# Mutating an antibody Fv against ribosomal RNA large subunit methyltransferase H

The starting design is an antibody Fv modelled across a helix of ribosomal RNA large subunit methyltransferase H from Gammaproteobacteria, reaching the neighbouring strand and loops.

Target sequence: MILNHYGIEQKVIKLNLIYIKNSKTKYIKEFENDLITRIKRLIEIKTIPLSHKKKFSSNKELINHEGELFMKELKDIDIFYCFDKEGEKFNSENFSKLIFSQNKTIHLIIGGAFGISADVKTKAKKLISFSDMEFSHEIFRIMLLEQIYRAQCIFTNHPYHQN

Starting Fv: VH: QVQLVQSGAEVKKPGASVKVSCKASGYTFTDADMHWVRQAPGQRLEWMGWIFLGSGYTRYSQKFQDRVTITRDTSTTTAYMELSSLRSEDTAVYYCALDLYSLGTLAFQIWGQGTMVTVSS VL: DIVMTQSPDSLAVSLGERATINCKSSQSLYDELQEKNYLAWYQQKPGQPPNLLIYWASTRASGVPDRFSGSGSGTDFTLTISSLQAEDVAVYYCHQSYTVQDTFGGGTKVEIK

Here is the predicted structure of the unmutated complex.
């Protein structure tokens, strides 16, 4: 709950970003760092990497194993969100409302290179889509971070976001 | 050069309010967050709140949220911190400090000189 | 709130010798994606405002002499002054900005022995 100077309680937004760890170029790393630093000004964001060392003979086996990692991490979490182009369409204003209306920690799930297993998607509170276009998982994570920062700017009426 | 110049020392009675000003120069005023931090004699630094200088949006520490108001005036490049219902334990030096967007560190790179506020009967 | 604990409360070091100051946080300050710790160190001399020395646990701020270095990660952090100078007599504070409620350590007073 967030208060202004007349004693209205200020709510702290907590956000867990759960993702499959990958190698990054210096450019991607620097851009993600800048966005997360900006997000941390108002949102308590925690980034949670999941990884494995096993090699798989097929993409289906990889996706299923990544799904097991997600399910383990999420075992005590009732409400989480996944991103999928087939999901419900969100614009920046509606995404800001999703983030800043929450009373509980927000859990956002980003799949690996080949997407998210059906088991994880079936248990998600909502599948979210920002676009009908395909993006690499690397680019999508940057887009998600940018939209989280933009959501913060919408909430604070910062000029970064102009309608 | 970025500079923060604060208003002069104040002596107040319990129950009164104090408003400390912080005038900024040497940067684009809206390209930073300004924080307020106080230090009672012999005590650690205590964060009070901040303001997005570009939007005027504020956030306060839970300890001070009922008594502190932070504002800014972009035309004079000045920020203000007002603390109400003063108590003797509010005797402290009050600092403004900048977190410049260009560095993106969430650390306080530039500090004002401090304003001593003394609360005594 | 994250509790920041510094040790020792004070220390005396001979000129030219190494001074070591420790800071411990009650929670991790490390962001896995950024690979950064949101921990800063400040120097404060009597009658002066704090002066930023180190940010991201180990990055020296502009103009800070090479004898100041920061290290550590997660919950345990160290400020080292490799060769103490007379002008380094001050109180040193750690500061976490990992959460939206910034907190500072209790300070460590450094003196010449």
């Amino acid at each position: 709950m967030i208060l202004n100077h007349y004693g209205i309680e200020q709510k702290v937004i907590k956000l867990n970003l759960i993702y499959i760890k990958n190698s990054k170029t210096k450019y991607i790393k620097e851009f993600e760092n800048d966005l997360i630093t900006r997000i941390k000004r108002l949102i308590e964001i925690k980034t949670i990497p999941l990884s494995h060392k096993k090699k798989f003979s097929s993409n289906k086996e990889l996706i299923n194993h990544e799904g097991e990692l997600f399910m383990k991490e999420l075992k005590d979490i009732d409400i989480f969100y996944c991103f999928d182009k087939e999901g419900e369409k969100f614009n920046s204003e509606n995404f800001s409302k999703l983030i800043f209306s929450q009373n509980k920690t927000i859990h956002l799930i980003i799949g690996g290179a080949f997407g998210i297993s059906a088991d994880v998607k079936t248990k998600a509170k909502k599948l979210i889509s920002f676009s009908d276009m395909e993006f690499s998982h690397e680019i999508f994570r940057i887009m998600l971070l940018e939209q989280i920062y933009r959501a913060q700017c919408i909430f604070t009426n910062h000029p970064y976001h102009q309608n | 050069q970025v500079q923060l110049v604060q208003s002069g020392a104040e002596v107040k009675k319990p129950g009164a309010s104090v408003k400390v000003s912080c005038k900024a120069s040497g940067y684009t005023f809206t390209d930073a967050d300004m924080h307020w931090v106080r230090q009672a004699p012999g005590q650690r630094l205590e964060w009070m709140g901040w303001i997005f200088l570009g939007s005027g949006y504020t956030r306060y520490s839970q300890k001070f949220q009922d008594r502190v108001t932070i504002t800014r005036d972009t035309s004079t490049t000045t920020a203000y911190m007002e603390l109400s219902s003063l108590r003797s334990e509010d005797t402290a030096v009050y600092y403004c400090a900048l977190d410049l967007y260009s560095l993106g560190t969430l650390a306080f790179q530039i500090w004002g000189q401090g304003t001593m506020v003394t609360v005594s009967s | 709130d994250i509790v920041m604990t510094q040790s020792p409360d004070s220390l005396a070091v001979s000129l030219g010798e190494r001074a070591t100051i420790n800071c411990k946080s009650s929670q991790s300050l490390y962001d896995e994606l950024q690979e950064k710790n949101y921990l800063a160190w400040y120097q404060q001399k009597p009658g002066q405002p704090p002066n930023l020395l180190i940010y991201w646990a180990s990055t020296r701020a502009s103009g800070v002499p090479d004898r100041f270095s920061g290290s550590g990660s997660g919950t345990d952090f160290t400020l080292t002054i490799s060769s103490l100078q007379a002008e380094d007599v001050a109180v040193y504070y750690c500061h976490q900005s990992y959460t939206v409620q910034d907190t500072f350590g209790g300070g460590t007073k450094v003196e010449i022995k």

Numbering is sequential along each chain, and antibody residues are marked heavy-chain or light-chain. Heavy-chain Asp33 and Asp99 form salt bridges with target Arg41, while CDR-H2 covers target Leu42, Phe155 and Thr156. Light-chain CDR-L1 stretches from target Lys29 to Pro49.

All structures and effects here come from computed models, and none is measured. Each step is compared with the parent, meaning the best design so far.

## Light-chain Tyr98Gln

Within the binder, the Tyr98Gln change decreases its predicted affinity for the target. The CDR-L3 tyrosine only grazes target Lys40, Ile45 and Lys46. Glutamine hydrogen-bonds to Lys40, but light-chain Glu32 loses its backbone hydrogen bond to target Thr47, which may outweigh the gain. The parent stays.

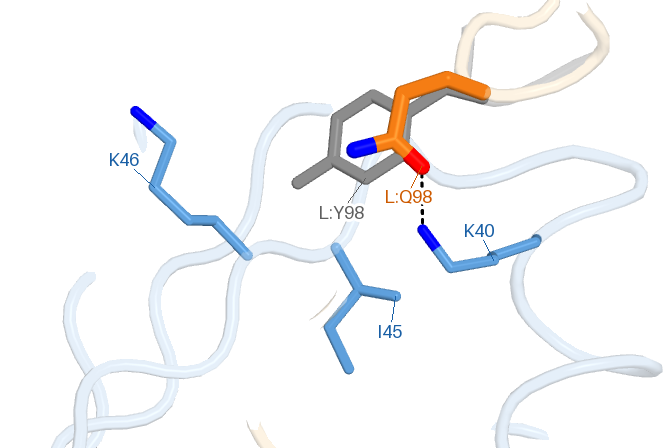
Light-chain Tyr98Gln beside target Lys40, Ile45 and Lys46, with the old side chain gray, the new one orange and target residues blue. Throughout, dashed lines are the polar contacts of just the one model drawn; a bond that most other predictions lack is treated as absent in the text.

## Heavy-chain Gly54Ser

The short version for Gly54Ser: likely better binding. Glycine makes no lasting contact from this CDR-H2 position. Serine adds a small polar side chain that hydrogen-bonds to target His158 and rests against Pro159, plausibly using vacant space. This becomes the parent.

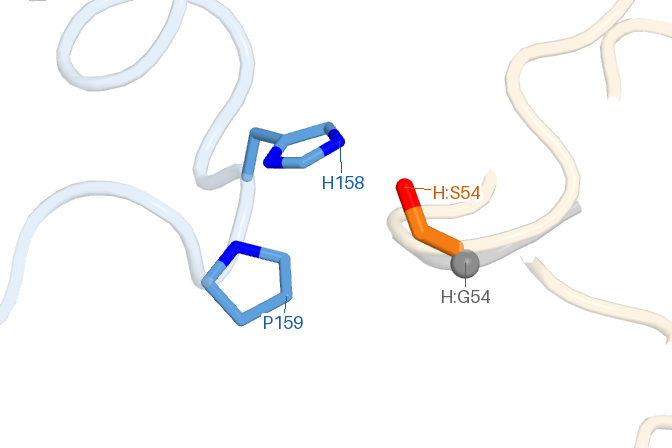
Heavy-chain Gly54Ser with target His158 and Pro159.

## Light-chain Leu33Phe

My guess is that Leu33Phe weakens predicted binding. This CDR-L1 leucine nestles among target Tyr19, Ile36, Thr47 and Arg141, with its backbone hydrogen-bonded to Lys24 and Thr47. Phenylalanine keeps the packing and reaches target Glu32, but loses those bonds, and light-chain Asp31 loses its bond to target Thr47. The ring probably displaces the loop, and leucine stays.

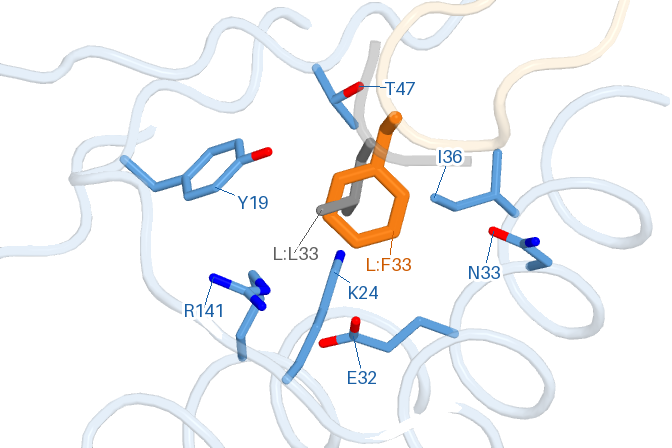
Light-chain Leu33Phe among target Tyr19, Lys24, Ile36, Thr47 and Arg141.

## Light-chain Glu35Trp

Here's my read on Glu35Trp: probably a large loss in affinity. The CDR-L1 glutamate forms a salt bridge with target Lys29, which bulky, neutral tryptophan cannot do. The variant has no reliable modelled placement, so that explanation is tentative. The parent stands.

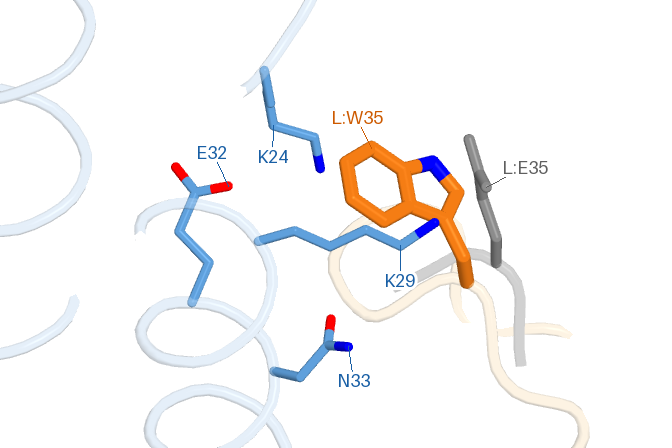
Light-chain Glu35Trp laid onto the parent's pose, near target Lys24, Lys29, Glu32 and Asn33.

## Light-chain Asp31Glu

Asp31Glu increases the binder's predicted affinity for the target. The CDR-L1 aspartate has a salt bridge to target Lys40 and a hydrogen bond to Thr47. Glutamate, one carbon longer, gives up the bridge but lies against Ile36 and Thr47 and adds a bond to the Thr47 backbone.

Light-chain Leu33 also gains packing against target Lys24, and light-chain Tyr98 a backbone bond to target Lys40. The extra reach seems to seat the light chain better, and the mutation is carried forward.

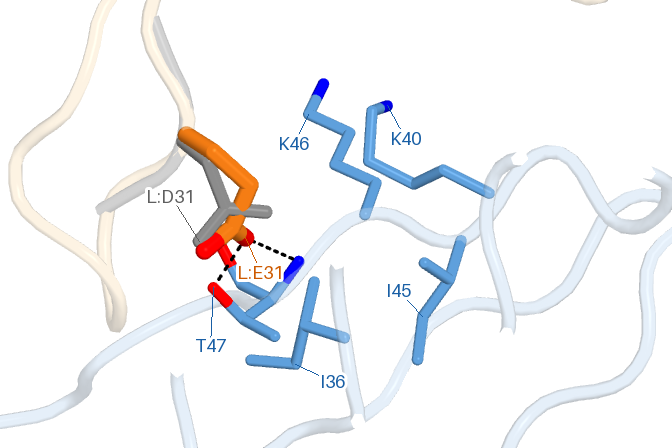
Light-chain Asp31Glu with target Ile36, Lys40 and Thr47.

## Heavy-chain Ser55Gln/light-chain Glu35Trp

The short version for Ser55Gln/Glu35Trp: likely much worse binding. In the parent, the CDR-H2 serine bonds to the backbone of target Thr156 and the glutamate pairs with target Lys29. The variant cannot be placed with confidence. Glu35Trp already shows a large predicted loss alone, so this says little about Ser55Gln. Neither is kept.

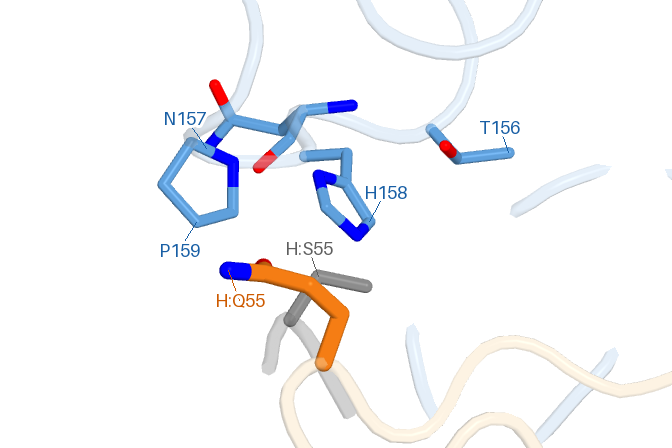
Heavy-chain Ser55Gln beside target Thr156, Asn157, His158 and Pro159.

## Light-chain Glu32Ile

My guess is that Glu32Ile sharply weakens predicted binding. Both side chains touch target Pro49 from CDR-L1, so the contacts don't explain the drop. Losing a negative charge near a lysine- and arginine-rich surface is one possibility. Glutamate stays.

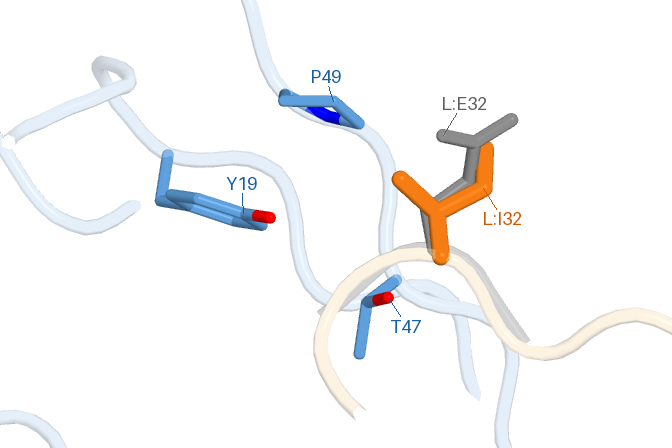
Light-chain Glu32Ile near target Tyr19, Thr47 and Pro49.

## Heavy-chain Tyr57Trp/light-chain Glu32Leu

Here's my read on Tyr57Trp/Glu32Leu: probably a large loss in affinity. Tryptophan keeps the CDR-H2 tyrosine's contacts with target Leu42, Phe155 and Thr156 and adds Asn4. Leucine still touches target Pro49, but light-chain Leu33 loses its packing against target Lys24. Replacing the glutamate with another hydrophobe is suspect, though the mutations can't be separated here. The parent is unchanged.

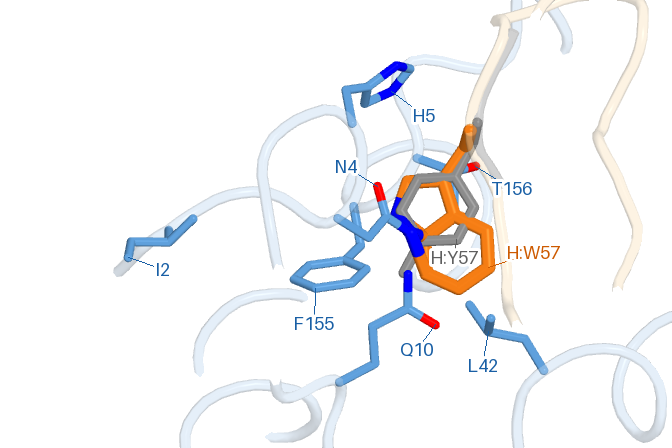
Heavy-chain Tyr57Trp with target Asn4, Leu42, Phe155 and Thr156.

## Heavy-chain Phe52Ile/Gly104Asn

Together, Phe52Ile/Gly104Asn increase the binder's predicted affinity for the target. In CDR-H2, isoleucine retains phenylalanine's contact with target Thr156 but drops Arg41. In CDR-H3, glycine merely brushes target Thr37 and Arg41. Asparagine, whose amide can both donate and accept hydrogen bonds, sits against Thr37 and bonds to Arg41 and Asp34, including the latter's backbone.

Heavy-chain Tyr101 gains a bond to target His158 as heavy-chain Ser54 loses its own, and heavy-chain Ser55 now touches target Asn157. The new polar network is an appealing explanation, but neither mutation is tested alone. The pair becomes the parent.

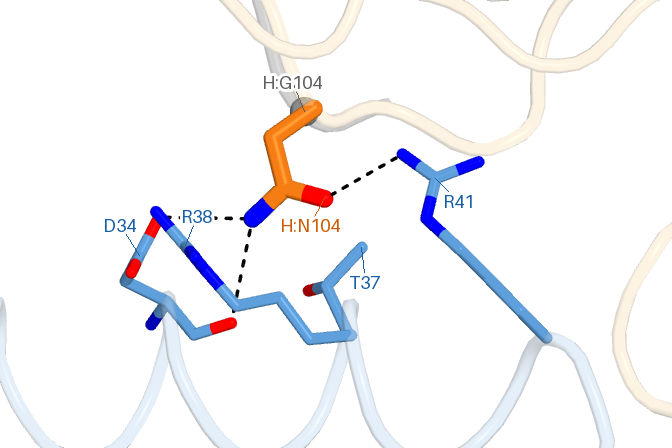
Heavy-chain Gly104Asn with target Asp34, Thr37, Arg38 and Arg41.

## Heavy-chain Tyr57Phe

The short version for Tyr57Phe: likely no change in binding. Either ring covers target Leu42, Phe155 and Thr156, suggesting the hydroxyl matters little. Light-chain Val100 loses its contacts with target Val12 and Glu44 at no evident cost. Tyrosine stays.

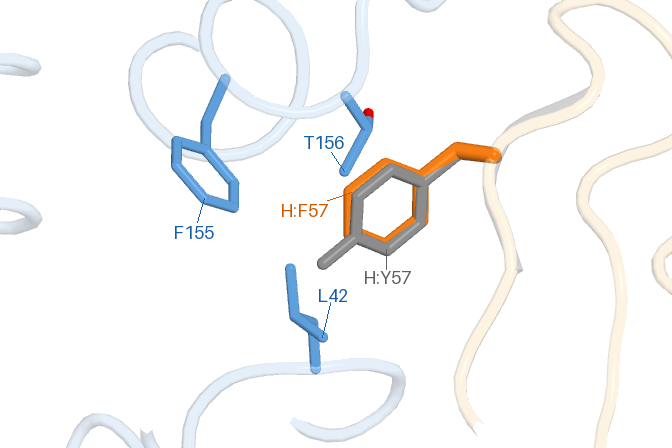
Heavy-chain Tyr57Phe against target Leu42, Phe155 and Thr156.

## Light-chain Tyr98Asp

My guess is that Tyr98Asp leaves predicted binding about unchanged. The backbone bond to target Lys40 survives, while a salt bridge replaces the ring's packing against that lysine. The trade looks roughly even, and the parent stays.

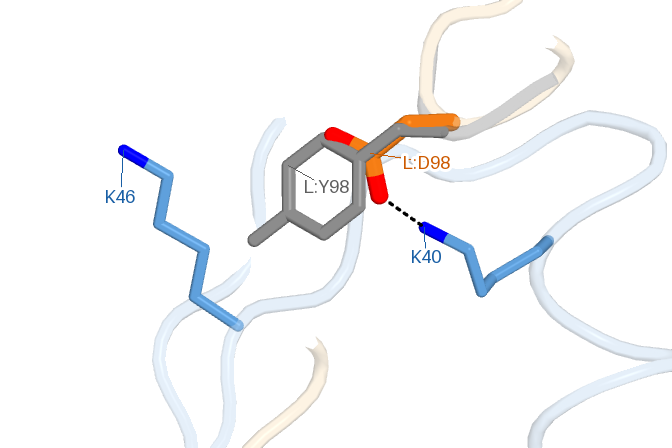
Light-chain Tyr98Asp near target Lys40 and Lys46.

## Heavy-chain Thr58Ala

Here's my read on Thr58Ala: probably no real difference in affinity. The CDR-H2 threonine only skims target Gln10, and alanine makes no persistent contact, so there seems little to lose. Heavy-chain Ser55 also slips off target Asn157. Threonine is retained.

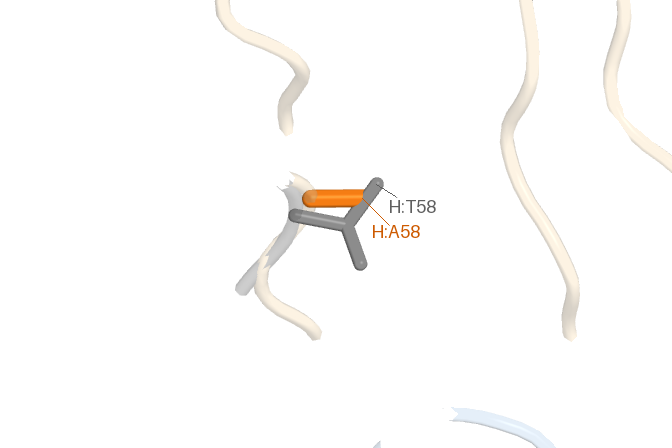
Heavy-chain Thr58Ala, with no target residue close enough to draw.

## Light-chain Leu33Tyr/Tyr38Ile

Leu33Tyr/Tyr38Ile greatly decreases the binder's predicted affinity for the target. The new tyrosine hydrogen-bonds to target Lys24, Glu32 and Arg141, but lacks leucine's backbone bond to Lys24. Isoleucine, also in CDR-L1, loses the old tyrosine's bond to target Thr37 and its packing against Lys40.

Light-chain Glu31 shifts toward target Lys40, giving up its packing against Ile36 and Thr47 and its bond to the Thr47 backbone. Either mutation could be responsible, and neither is kept.

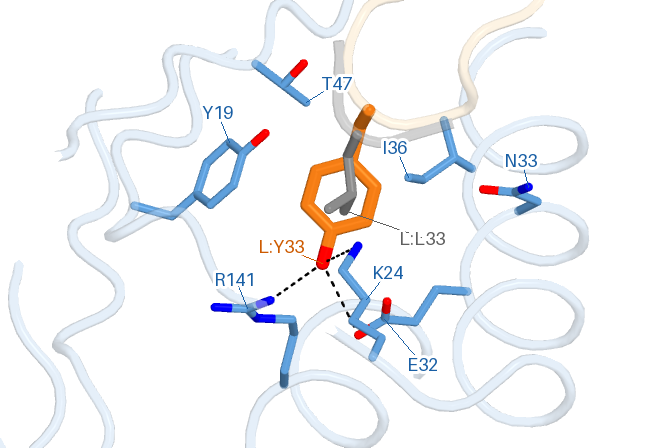
Light-chain Leu33Tyr among target Tyr19, Lys24, Glu32, Ile36, Thr47 and Arg141.

## Heavy-chain Ile52Tyr

The short version for Ile52Tyr: likely no change in binding. Tyrosine keeps the contact with target Thr156, touches His158 and hydrogen-bonds to Gln152. Heavy-chain Ser54 regains its bond to target His158, and heavy-chain Asp33 settles against target Arg41. These additions bring no clear benefit, so isoleucine stays.

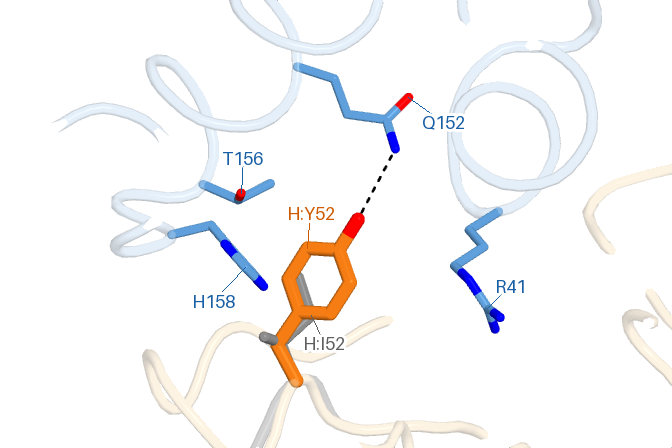
Heavy-chain Ile52Tyr with target Arg41, Gln152, Thr156 and His158.

## What this target wants from a binder

The best design carries heavy-chain Phe52Ile/Gly54Ser/Gly104Asn and light-chain Asp31Glu. It is predicted to bind far better than the starting Fv, with a confidently modelled interface.

Final Fv: VH: QVQLVQSGAEVKKPGASVKVSCKASGYTFTDADMHWVRQAPGQRLEWMGWIILSSGYTRYSQKFQDRVTITRDTSTTTAYMELSSLRSEDTAVYYCALDLYSLNTLAFQIWGQGTMVTVSS VL: DIVMTQSPDSLAVSLGERATINCKSSQSLYEELQEKNYLAWYQQKPGQPPNLLIYWASTRASGVPDRFSGSGSGTDFTLTISSLQAEDVAVYYCHQSYTVQDTFGGGTKVEIK

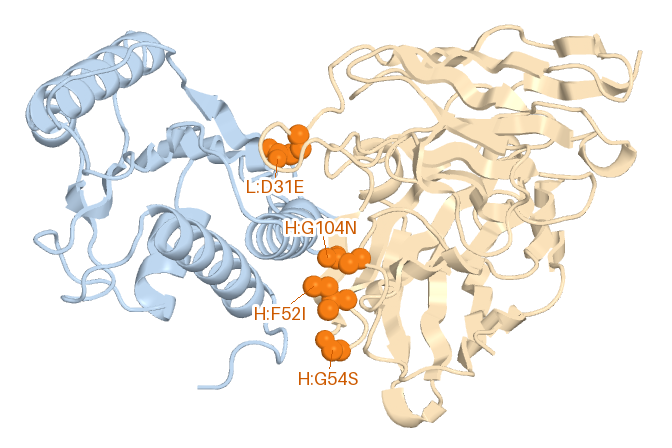
The final complex, with the target pale blue, the binder pale orange and side chains that differ from the start as orange spheres.

On the heavy chain, the predictions favor serine at 54 beside target Pro159, and asparagine at 104 near target Asp34 and Arg41, in combination with isoleucine at 52. Heavy-chain Asp33 and Asp99 pair with target Arg41 in both the starting and final models, though neither is tested. Tyrosine or phenylalanine serves at heavy-chain 57 over target Leu42 and Phe155, and heavy-chain 52 and 58 tolerate some variation.

On the light chain, they favor glutamate at 31 reaching target Thr47, glutamate at 32, leucine at 33 beside target Tyr19 and Ile36, and glutamate at 35 facing target Lys29. Light-chain Tyr38 is worth keeping, although its loss is never isolated, and light-chain 98 accepts tyrosine or aspartate.

The models argue against glutamine at light-chain 98, aromatic rings at light-chain 33, and hydrophobic replacements at light-chain 32 or 35. Extra contacts alone don't ensure a predicted gain, particularly when CDR-L1 gives up hydrogen bonds to make them.